Interviewer: A tyrosine just past two lysines marks this site, near the N terminus of small ribosomal subunit protein uS17c.

The target sequence is: MYKKYTIGTVISNKMNKTITVAVKNKAQHLRYKKIITKTNKYYAHDEHNQCYIGDIVKIRPYRPLSKKKRWILIERIIEK

The starting nanobody, numbered sequentially, is: QVQLVESGGGLVQPRGSLRLSCAASGFTEPIQYMSWYRQAPGKEREMVSTIIFEDDRTNYSDSVKGRFTISRDNAKNTVYLHMNSLKPEDTAVYYCNALDSYNDPWGQGTQVTVSS

Structure prediction before any mutation:
Amino acid sequence: MYKKYTIGTVISNKMNKTITVAVKNKAQHLRYKKIITKTNKYYAHDEHNQCYIGDIVKIRPYRPLSKKKRWILIERIIEK
Amino acid sequence: QVQLVESGGGLVQPRGSLRLSCAASGFTEPIQYMSWYRQAPGKEREMVSTIIFEDDRTNYSDSVKGRFTISRDNAKNTVYLHMNSLKPEDTAVYYCNALDSYNDPWGQGTQVTVSS
């Protein structure tokens, strides 16, 4: 099933109009039949450079804006 | 089908209190957060408060900090907005919003009117 939205924590905003977002995903380990947490990092477009490290943000998949930037910022959910 | 139902709105006097409820149903994926928004006539819809389900971290707009509290019932997909020290400028339709991986539904809203 294809996700439309996720939330995560901004861990870098050093690049112009680009944030790095850490997203925790729960997955079932096939061998142990237990839920484990994996953290993935995504690059998302932040058109107005509005995000700061520690913010909780809502992002969605978007057309590739560069080789790695495939997400776009929808809004800041929690400001740090 | 995912659904949000707000309740608890009404007419209240200044400095009074209300508790709004938002009950979520039909979600098959974990809810990531739930939020309260409000919209007064002639104004844009604005965020009031959000609670992150993973860790119960909360956020409030500056206009309501210290007066409103968001909480949730861990046994239910229900959030509450406890509104204290109400002012006429709090008069608005209050909307509940939620997010899971596939849906970001809105409720139909509940009217809060603080008399002057």

How do they meet?

Designer: That tyrosine, target Tyr5, lies against the binder's CDR3 loop, while CDR1 and CDR2 cover target Ile7, Ile56, Ile77 and Ile78. Every structure and outcome here is a computer prediction, with no assay behind it.

Interviewer: The first candidate mutates the binder's CDR2: Arg57Trp. The arginine rests on target Ile56.

Designer: Predicted binding is reduced, and the binder's placement becomes uncertain. A rigid ring may fit here less easily than a flexible chain.

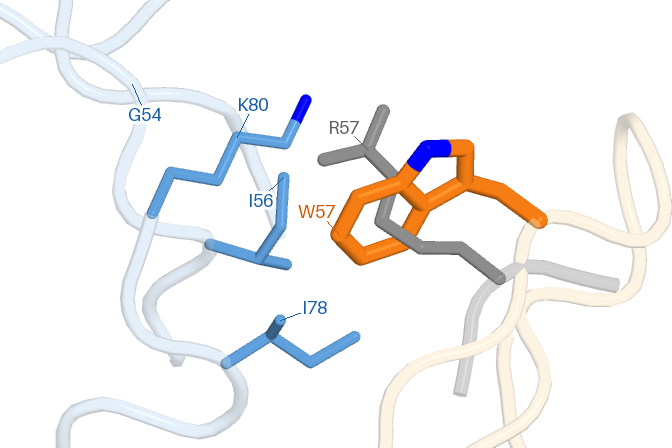
Arg57Trp near target Ile56 and Ile78, with the old side chain gray, the new one orange and target residues blue. The close-ups each come from a single predicted structure, whose polar contacts are dashed; a bond that most other predictions lack is treated as absent in the text.

Interviewer: What about Ile52Val + Arg57Leu? Ile52, also in CDR2, touches target Ile7 and Ile78.

Designer: Predicted binding is essentially unchanged, so the starting design stays. Val52 reaches only Ile78, Leu57 finds no lasting partner, and binder Glu54 loses its salt bridge to target Lys24. Those contacts seem dispensable.

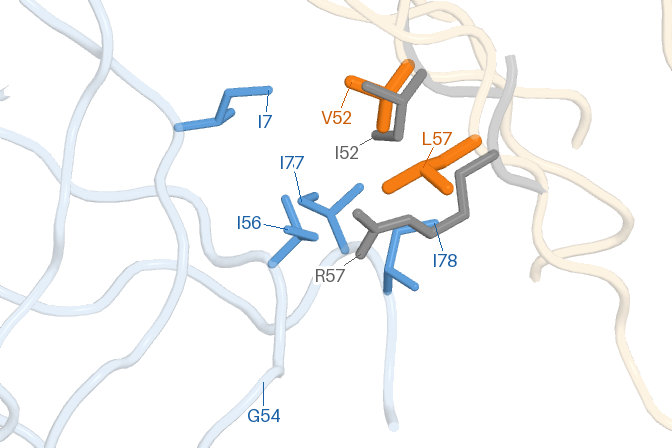
Ile52Val + Arg57Leu beside target Ile7, Ile56 and Ile78.

Interviewer: Tyr33Val + Glu54Leu replaces that glutamate and a CDR1 tyrosine lying across target Ile7 and Ile77.

Designer: The modelled interface deteriorates sharply, leaving no reliable arrangement. Since the salt bridge looks expendable, I suspect valine is too short to cover both isoleucines.

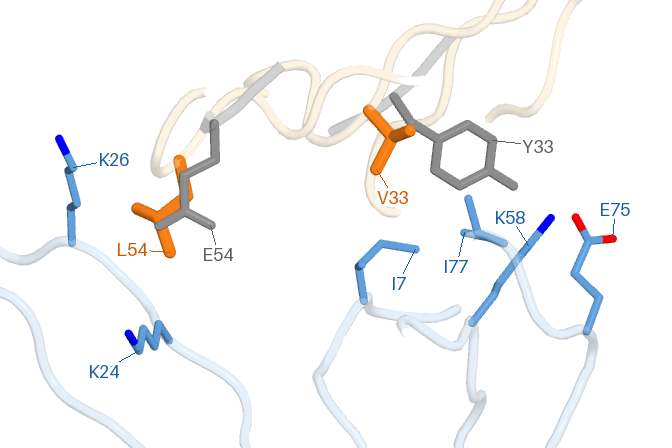
Tyr33Val + Glu54Leu with target Ile7, Lys24 and Ile77.

Interviewer: Next is Asn59Gln + Asp104Asn. In CDR2, Asn59 hydrogen-bonds to target Ile77's backbone and touches Ile78. In CDR3, Asp104 meets target Tyr5 and forms a salt bridge with Lys58.

Designer: Predicted affinity increases, making this the best design so far. Gln59 keeps Ile78 and bonds to the backbone of target Glu79 instead, while Asn104 keeps Tyr5 and hydrogen-bonds to Lys58. Glutamine's extra reach may help, but either mutation could be responsible.

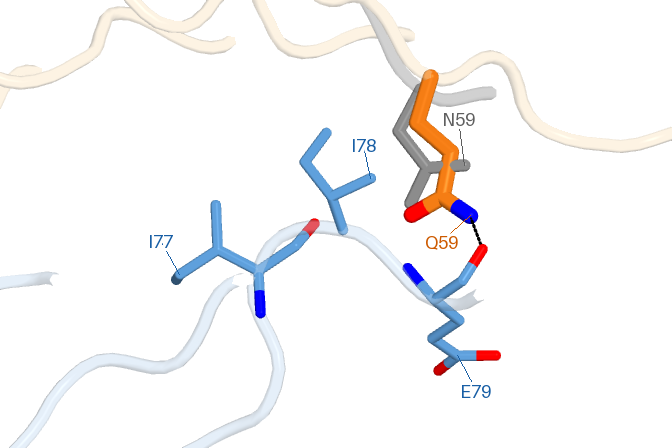
Asn59Gln alongside target Ile77, Ile78 and Glu79.

Interviewer: On that background, take Tyr33Glu + Thr50Ser + Arg57Leu + Asn104Lys. Three of those positions are familiar; Thr50 in CDR2 grazes target Ile77 and Ile78.

Designer: Predicted binding is far weaker, with no dependable placement. Glu33 would bring charge onto hydrophobic side chains, and Lys104 would face target Lys58, a like charge. Both are plausible causes.

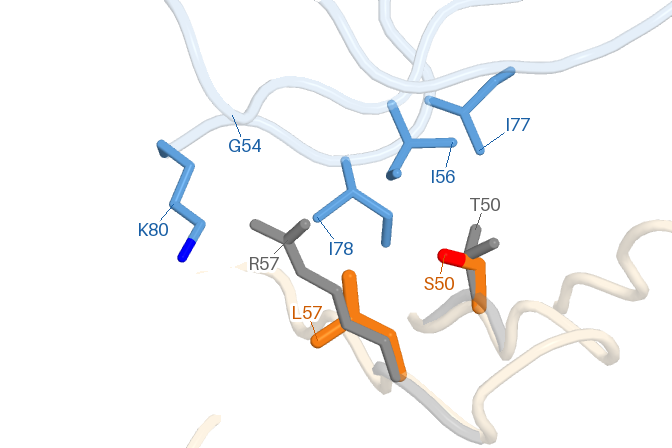
Arg57Leu + Thr50Ser, overlaid on the earlier pose, near target Ile56, Ile77 and Ile78.

Interviewer: And Gln32Met? This CDR1 glutamine touches target Ile7 and hydrogen-bonds to its backbone.

Designer: The modelled interface improves, and Met32 is carried forward. It gives up the hydrogen bond but lies against both target Thr6 and Ile7. Broader nonpolar contact is apparently worth more here.

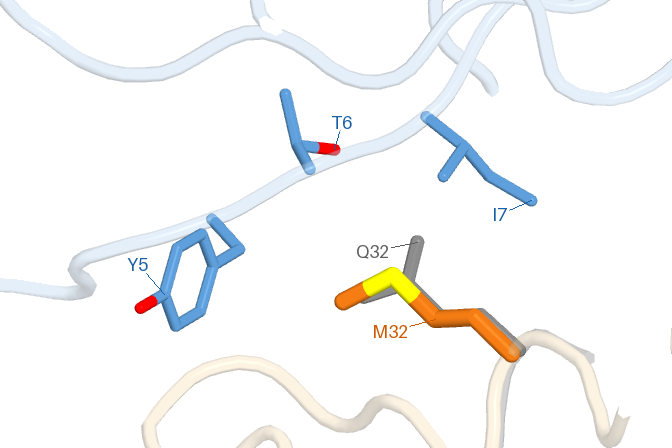
Gln32Met beside target Tyr5, Thr6 and Ile7.

Interviewer: Met32Gln + Gln59Asn restores two starting residues, replacing those that reach target Thr6 and Glu79.

Designer: That gives a predicted loss. Gln32 regains its backbone bond and binder Tyr33 gains a hydrogen bond to target Lys58, but the Thr6 and Glu79 contacts vanish. This fits the preference for a nonpolar residue 32.

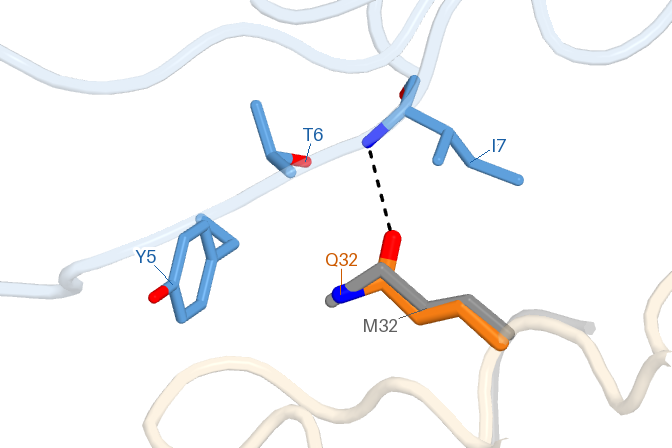
Met32Gln with target Tyr5, Thr6 and Ile7.

Interviewer: Consider Ile52Gly + Glu54Asp + Tyr102Phe + Asn104Phe. Besides the contacts described, Tyr102 in CDR3 covers target Met1, Tyr2 and Lys3.

Designer: Predicted affinity falls steeply, and the complex cannot be placed with confidence. Glycine removes the side chain between target Ile7 and Ile78, and Phe104 cannot hydrogen-bond to Lys58. Either might matter.

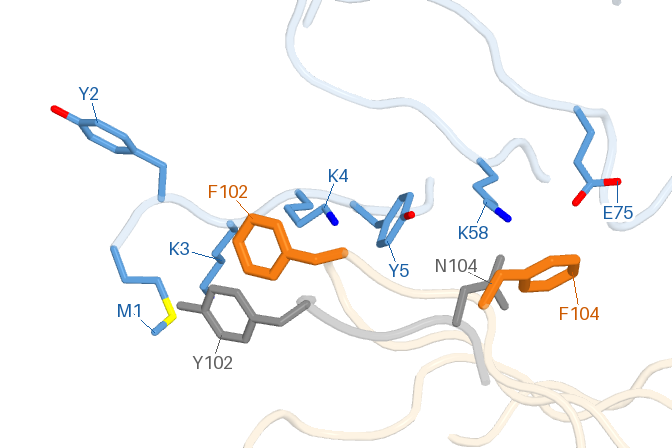
Tyr102Phe + Asn104Phe, overlaid on the earlier pose, near target Met1 through Tyr5 and Lys58.

Interviewer: How about Tyr33Ser + Arg57Gly + Asp100Glu + Asn104Thr? Arg57 now also touches target Ile78 and bonds to Gly54's backbone, while Asp100 in CDR3 brushes Tyr5.

Designer: The predicted loss is large, and the binding geometry is unresolved. Serine and glycine probably strip too much cover from the target's isoleucines.

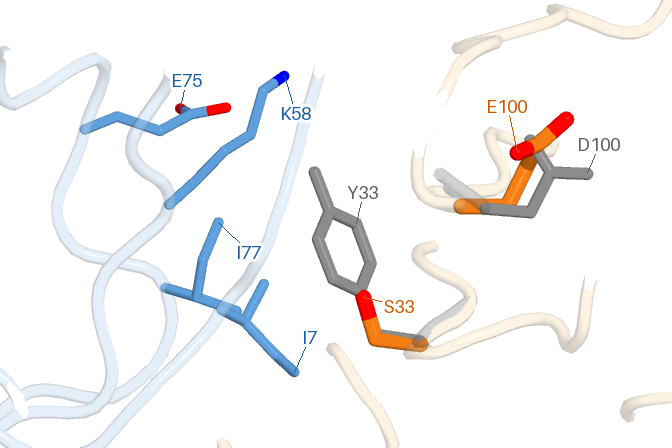
Tyr33Ser + Asp100Glu, overlaid on the earlier pose, with target Ile7, Lys58 and Ile77.

Interviewer: Then Tyr33Phe + Arg57Lys + Ser101Arg + Asn103Met. In CDR3, Ser101 touches target Lys3 and pairs backbone to backbone with Lys4 and Tyr5; Asn103 only skims Tyr5.

Designer: Predicted binding is greatly reduced, with no trustworthy structure. Arg101 would put bulk and positive charge beside two target lysines, perhaps upsetting the pairing. This says little about Phe33 alone.

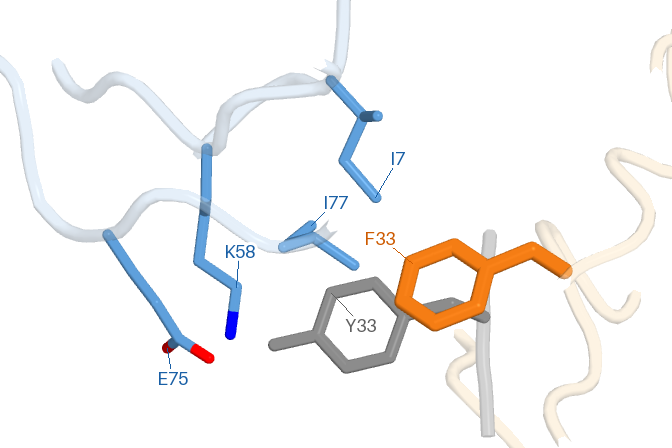
Tyr33Phe near target Ile7, Lys58, Glu75 and Ile77.

Interviewer: Now Met32Phe + Glu54Asp + Asp56Gly + Thr58Tyr. Met32 lies on target Thr6 and Ile7, and Glu54 pairs with Lys24. In CDR2, Asp56 has no regular partner and Thr58 grazes target Ile78.

Designer: Predicted binding is stronger, and all four join the best design so far. Phe32 covers the same pair, Asp54 hardly reaches Lys24, Gly56 stays clear, and Tyr58 just brushes Ile78. The ring at 32 may pack more fully, but the contacts don't single out a cause.

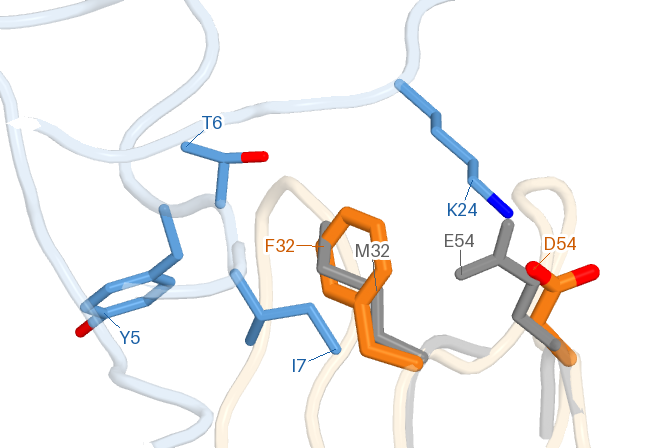
Met32Phe + Glu54Asp with target Thr6, Ile7 and Lys24.

Interviewer: What does Asp54Glu + Leu99Pro do? Asp54 skims target Lys24, and Leu99 in CDR3 sits against target Tyr5 and Lys58.

Designer: The modelled interface deteriorates badly, and no clear pose emerges. Earlier designs accommodate Glu54, so proline is the likelier cause: it restricts the backbone close to where CDR3 pairs with the target.

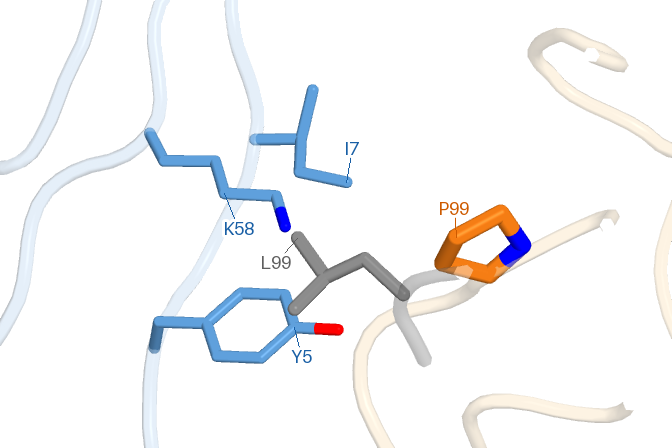
Leu99Pro beside target Tyr5, Ile7 and Lys58.

Interviewer: Tyr33Trp + Arg57Trp changes the residues over target Ile7, Ile77 and Ile56.

Designer: Predicted affinity decreases markedly, with the orientation left in doubt. Trp57 is already unfavorable alone, and a larger ring at 33 may add crowding.

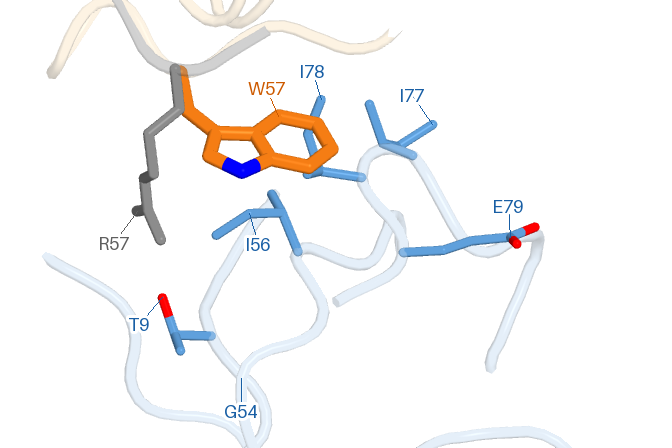
Arg57Trp, overlaid on the earlier pose, near target Thr9, Ile56 and Ile78.

Interviewer: And Leu99Phe alone, at the contact with target Tyr5 and Lys58?

Designer: Predicted binding is much weaker. Phe99 keeps both and adds target Ile7, while binder Tyr33 and Arg57 gain hydrogen bonds. However, Ser101 loses its backbone pairing with target Lys4 and Tyr5, and Tyr102 leaves Met1. The ring seems to push CDR3 out of position, a cost the new contacts cannot repay.

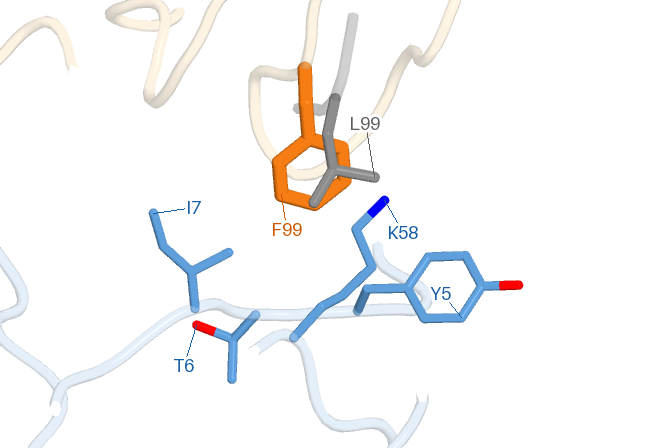
Leu99Phe among target Tyr5, Thr6, Ile7 and Lys58.

Interviewer: Take Asp54Leu + Tyr58Thr + Gln59Asn + Asn104Asp. The first two lightly touch target Lys24 and Ile78, Gln59 holds Ile78 and Glu79, and Asn104 meets Tyr5 and Lys58.

Designer: Here predicted binding is reduced. Leu54 rests on Lys24, Thr58 still grazes Ile78, and Asp104 restores the salt bridge. Asn59 misses Glu79, and binder Arg57 gains contact with Ile78 as Thr50 loses it. The missing backbone bond may contribute.

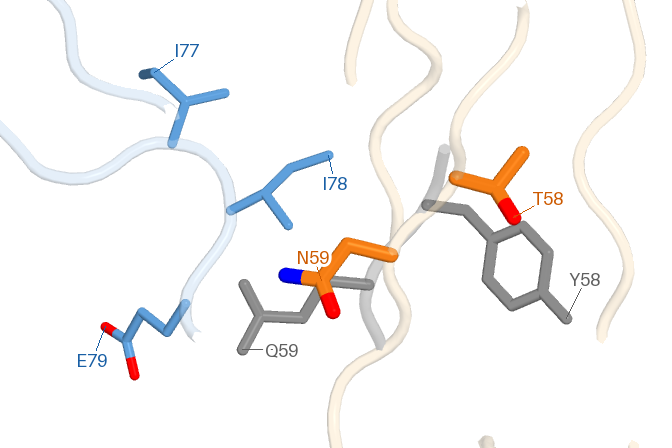
Gln59Asn + Tyr58Thr alongside target Ile77, Ile78 and Glu79.

Interviewer: What of Leu99Ile + Asp100Gly? Leu99 contacts target Tyr5 and Lys58, and Asp100 brushes Tyr5.

Designer: Predicted affinity decreases. Ile99 scarcely reaches either partner, and Gly100 still skims Tyr5. Binder Tyr33 replaces Asn104 in bonding to Lys58, and Thr50 leaves target Ile78. Isoleucine's earlier branch may fit poorly, though glycine could also loosen the loop.

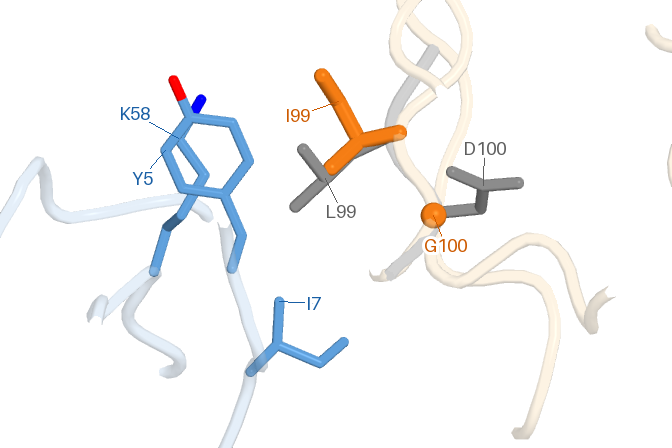
Leu99Ile + Asp100Gly near target Tyr5, Ile7 and Lys58.

Interviewer: And Arg57Phe, over target Ile56?

Designer: The modelled interface deteriorates. Phe57 still touches Ile56, so the contacts offer no explanation. With tryptophan also unfavorable and leucine tolerated alongside Val52, the position seems to disfavor aromatic rings.

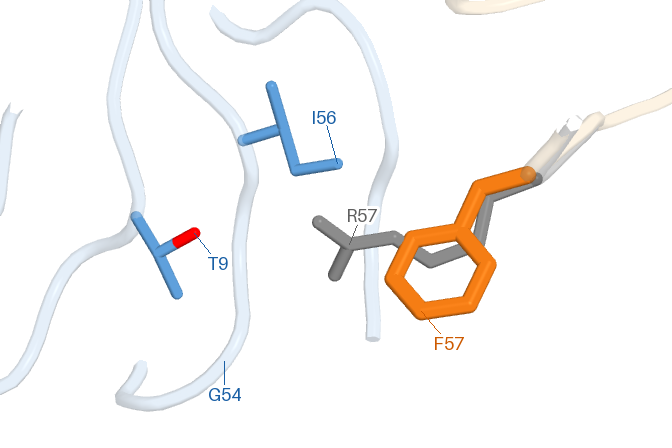
Arg57Phe with target Thr9, Gly54 and Ile56.

Interviewer: Consider Thr50Phe + Ile52Trp + Leu99Lys + Asn103Ile. Thr50 and Ile52 share target Ile78, Ile52 also touches Ile7, and the CDR3 pair border Tyr5.

Designer: The predicted loss is severe, with no credible placement. Two large rings may overfill the space around Ile78, and Lys99 would approach the positive target Lys58.

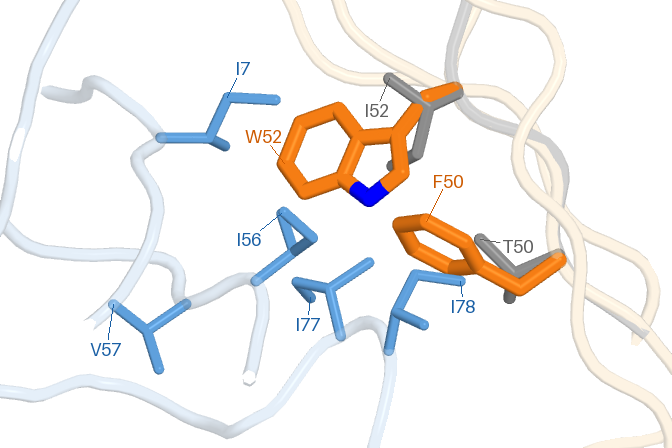
Ile52Trp + Thr50Phe, overlaid on the earlier pose, near target Ile7, Ile77 and Ile78.

Interviewer: Which design comes out best overall?

Designer: The one carrying Gln32Phe + Glu54Asp + Asp56Gly + Thr58Tyr + Asn59Gln + Asp104Asn. Its predicted binding is far stronger than the starting design's, though confidence in the interface is only moderate.

Its sequence is: QVQLVESGGGLVQPRGSLRLSCAASGFTEPIFYMSWYRQAPGKEREMVSTIIFDDGRYQYSDSVKGRFTISRDNAKNTVYLHMNSLKPEDTAVYYCNALDSYNNPWGQGTQVTVSS

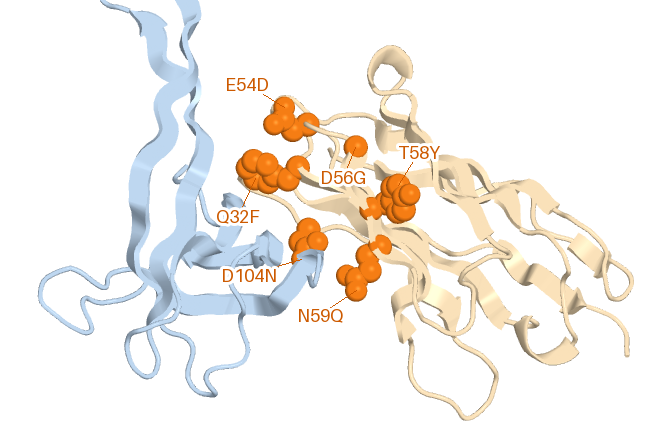
The final complex, with the target pale blue, the binder pale orange and side chains that differ from the start as orange spheres.

Interviewer: So what does this target want from a binder?

Designer: The predictions favor well-fitted hydrophobic cover for its isoleucines: methionine or phenylalanine at binder position 32 over target Thr6 and Ile7, Tyr33 across Ile7 and Ile77, and modest side chains at 50 and 52 against Ile78. Flexible Arg57 suits target Ile56, and Gln59 reaches Glu79's backbone.

In CDR3, they favor Leu99 against target Tyr5 and Lys58, a small Ser101 pairing with the target's backbone, Tyr102 over its N terminus, and neutral Asn104 bonding to Lys58. Neither starting salt bridge appears necessary.

Avoid aromatic rings at 57 and 99. Combined mutations also argue, less firmly, against shrinking residue 33, proline at 99 and positive charges facing the target's lysines. Above all, added contacts should leave the CDR3 backbone pairing intact.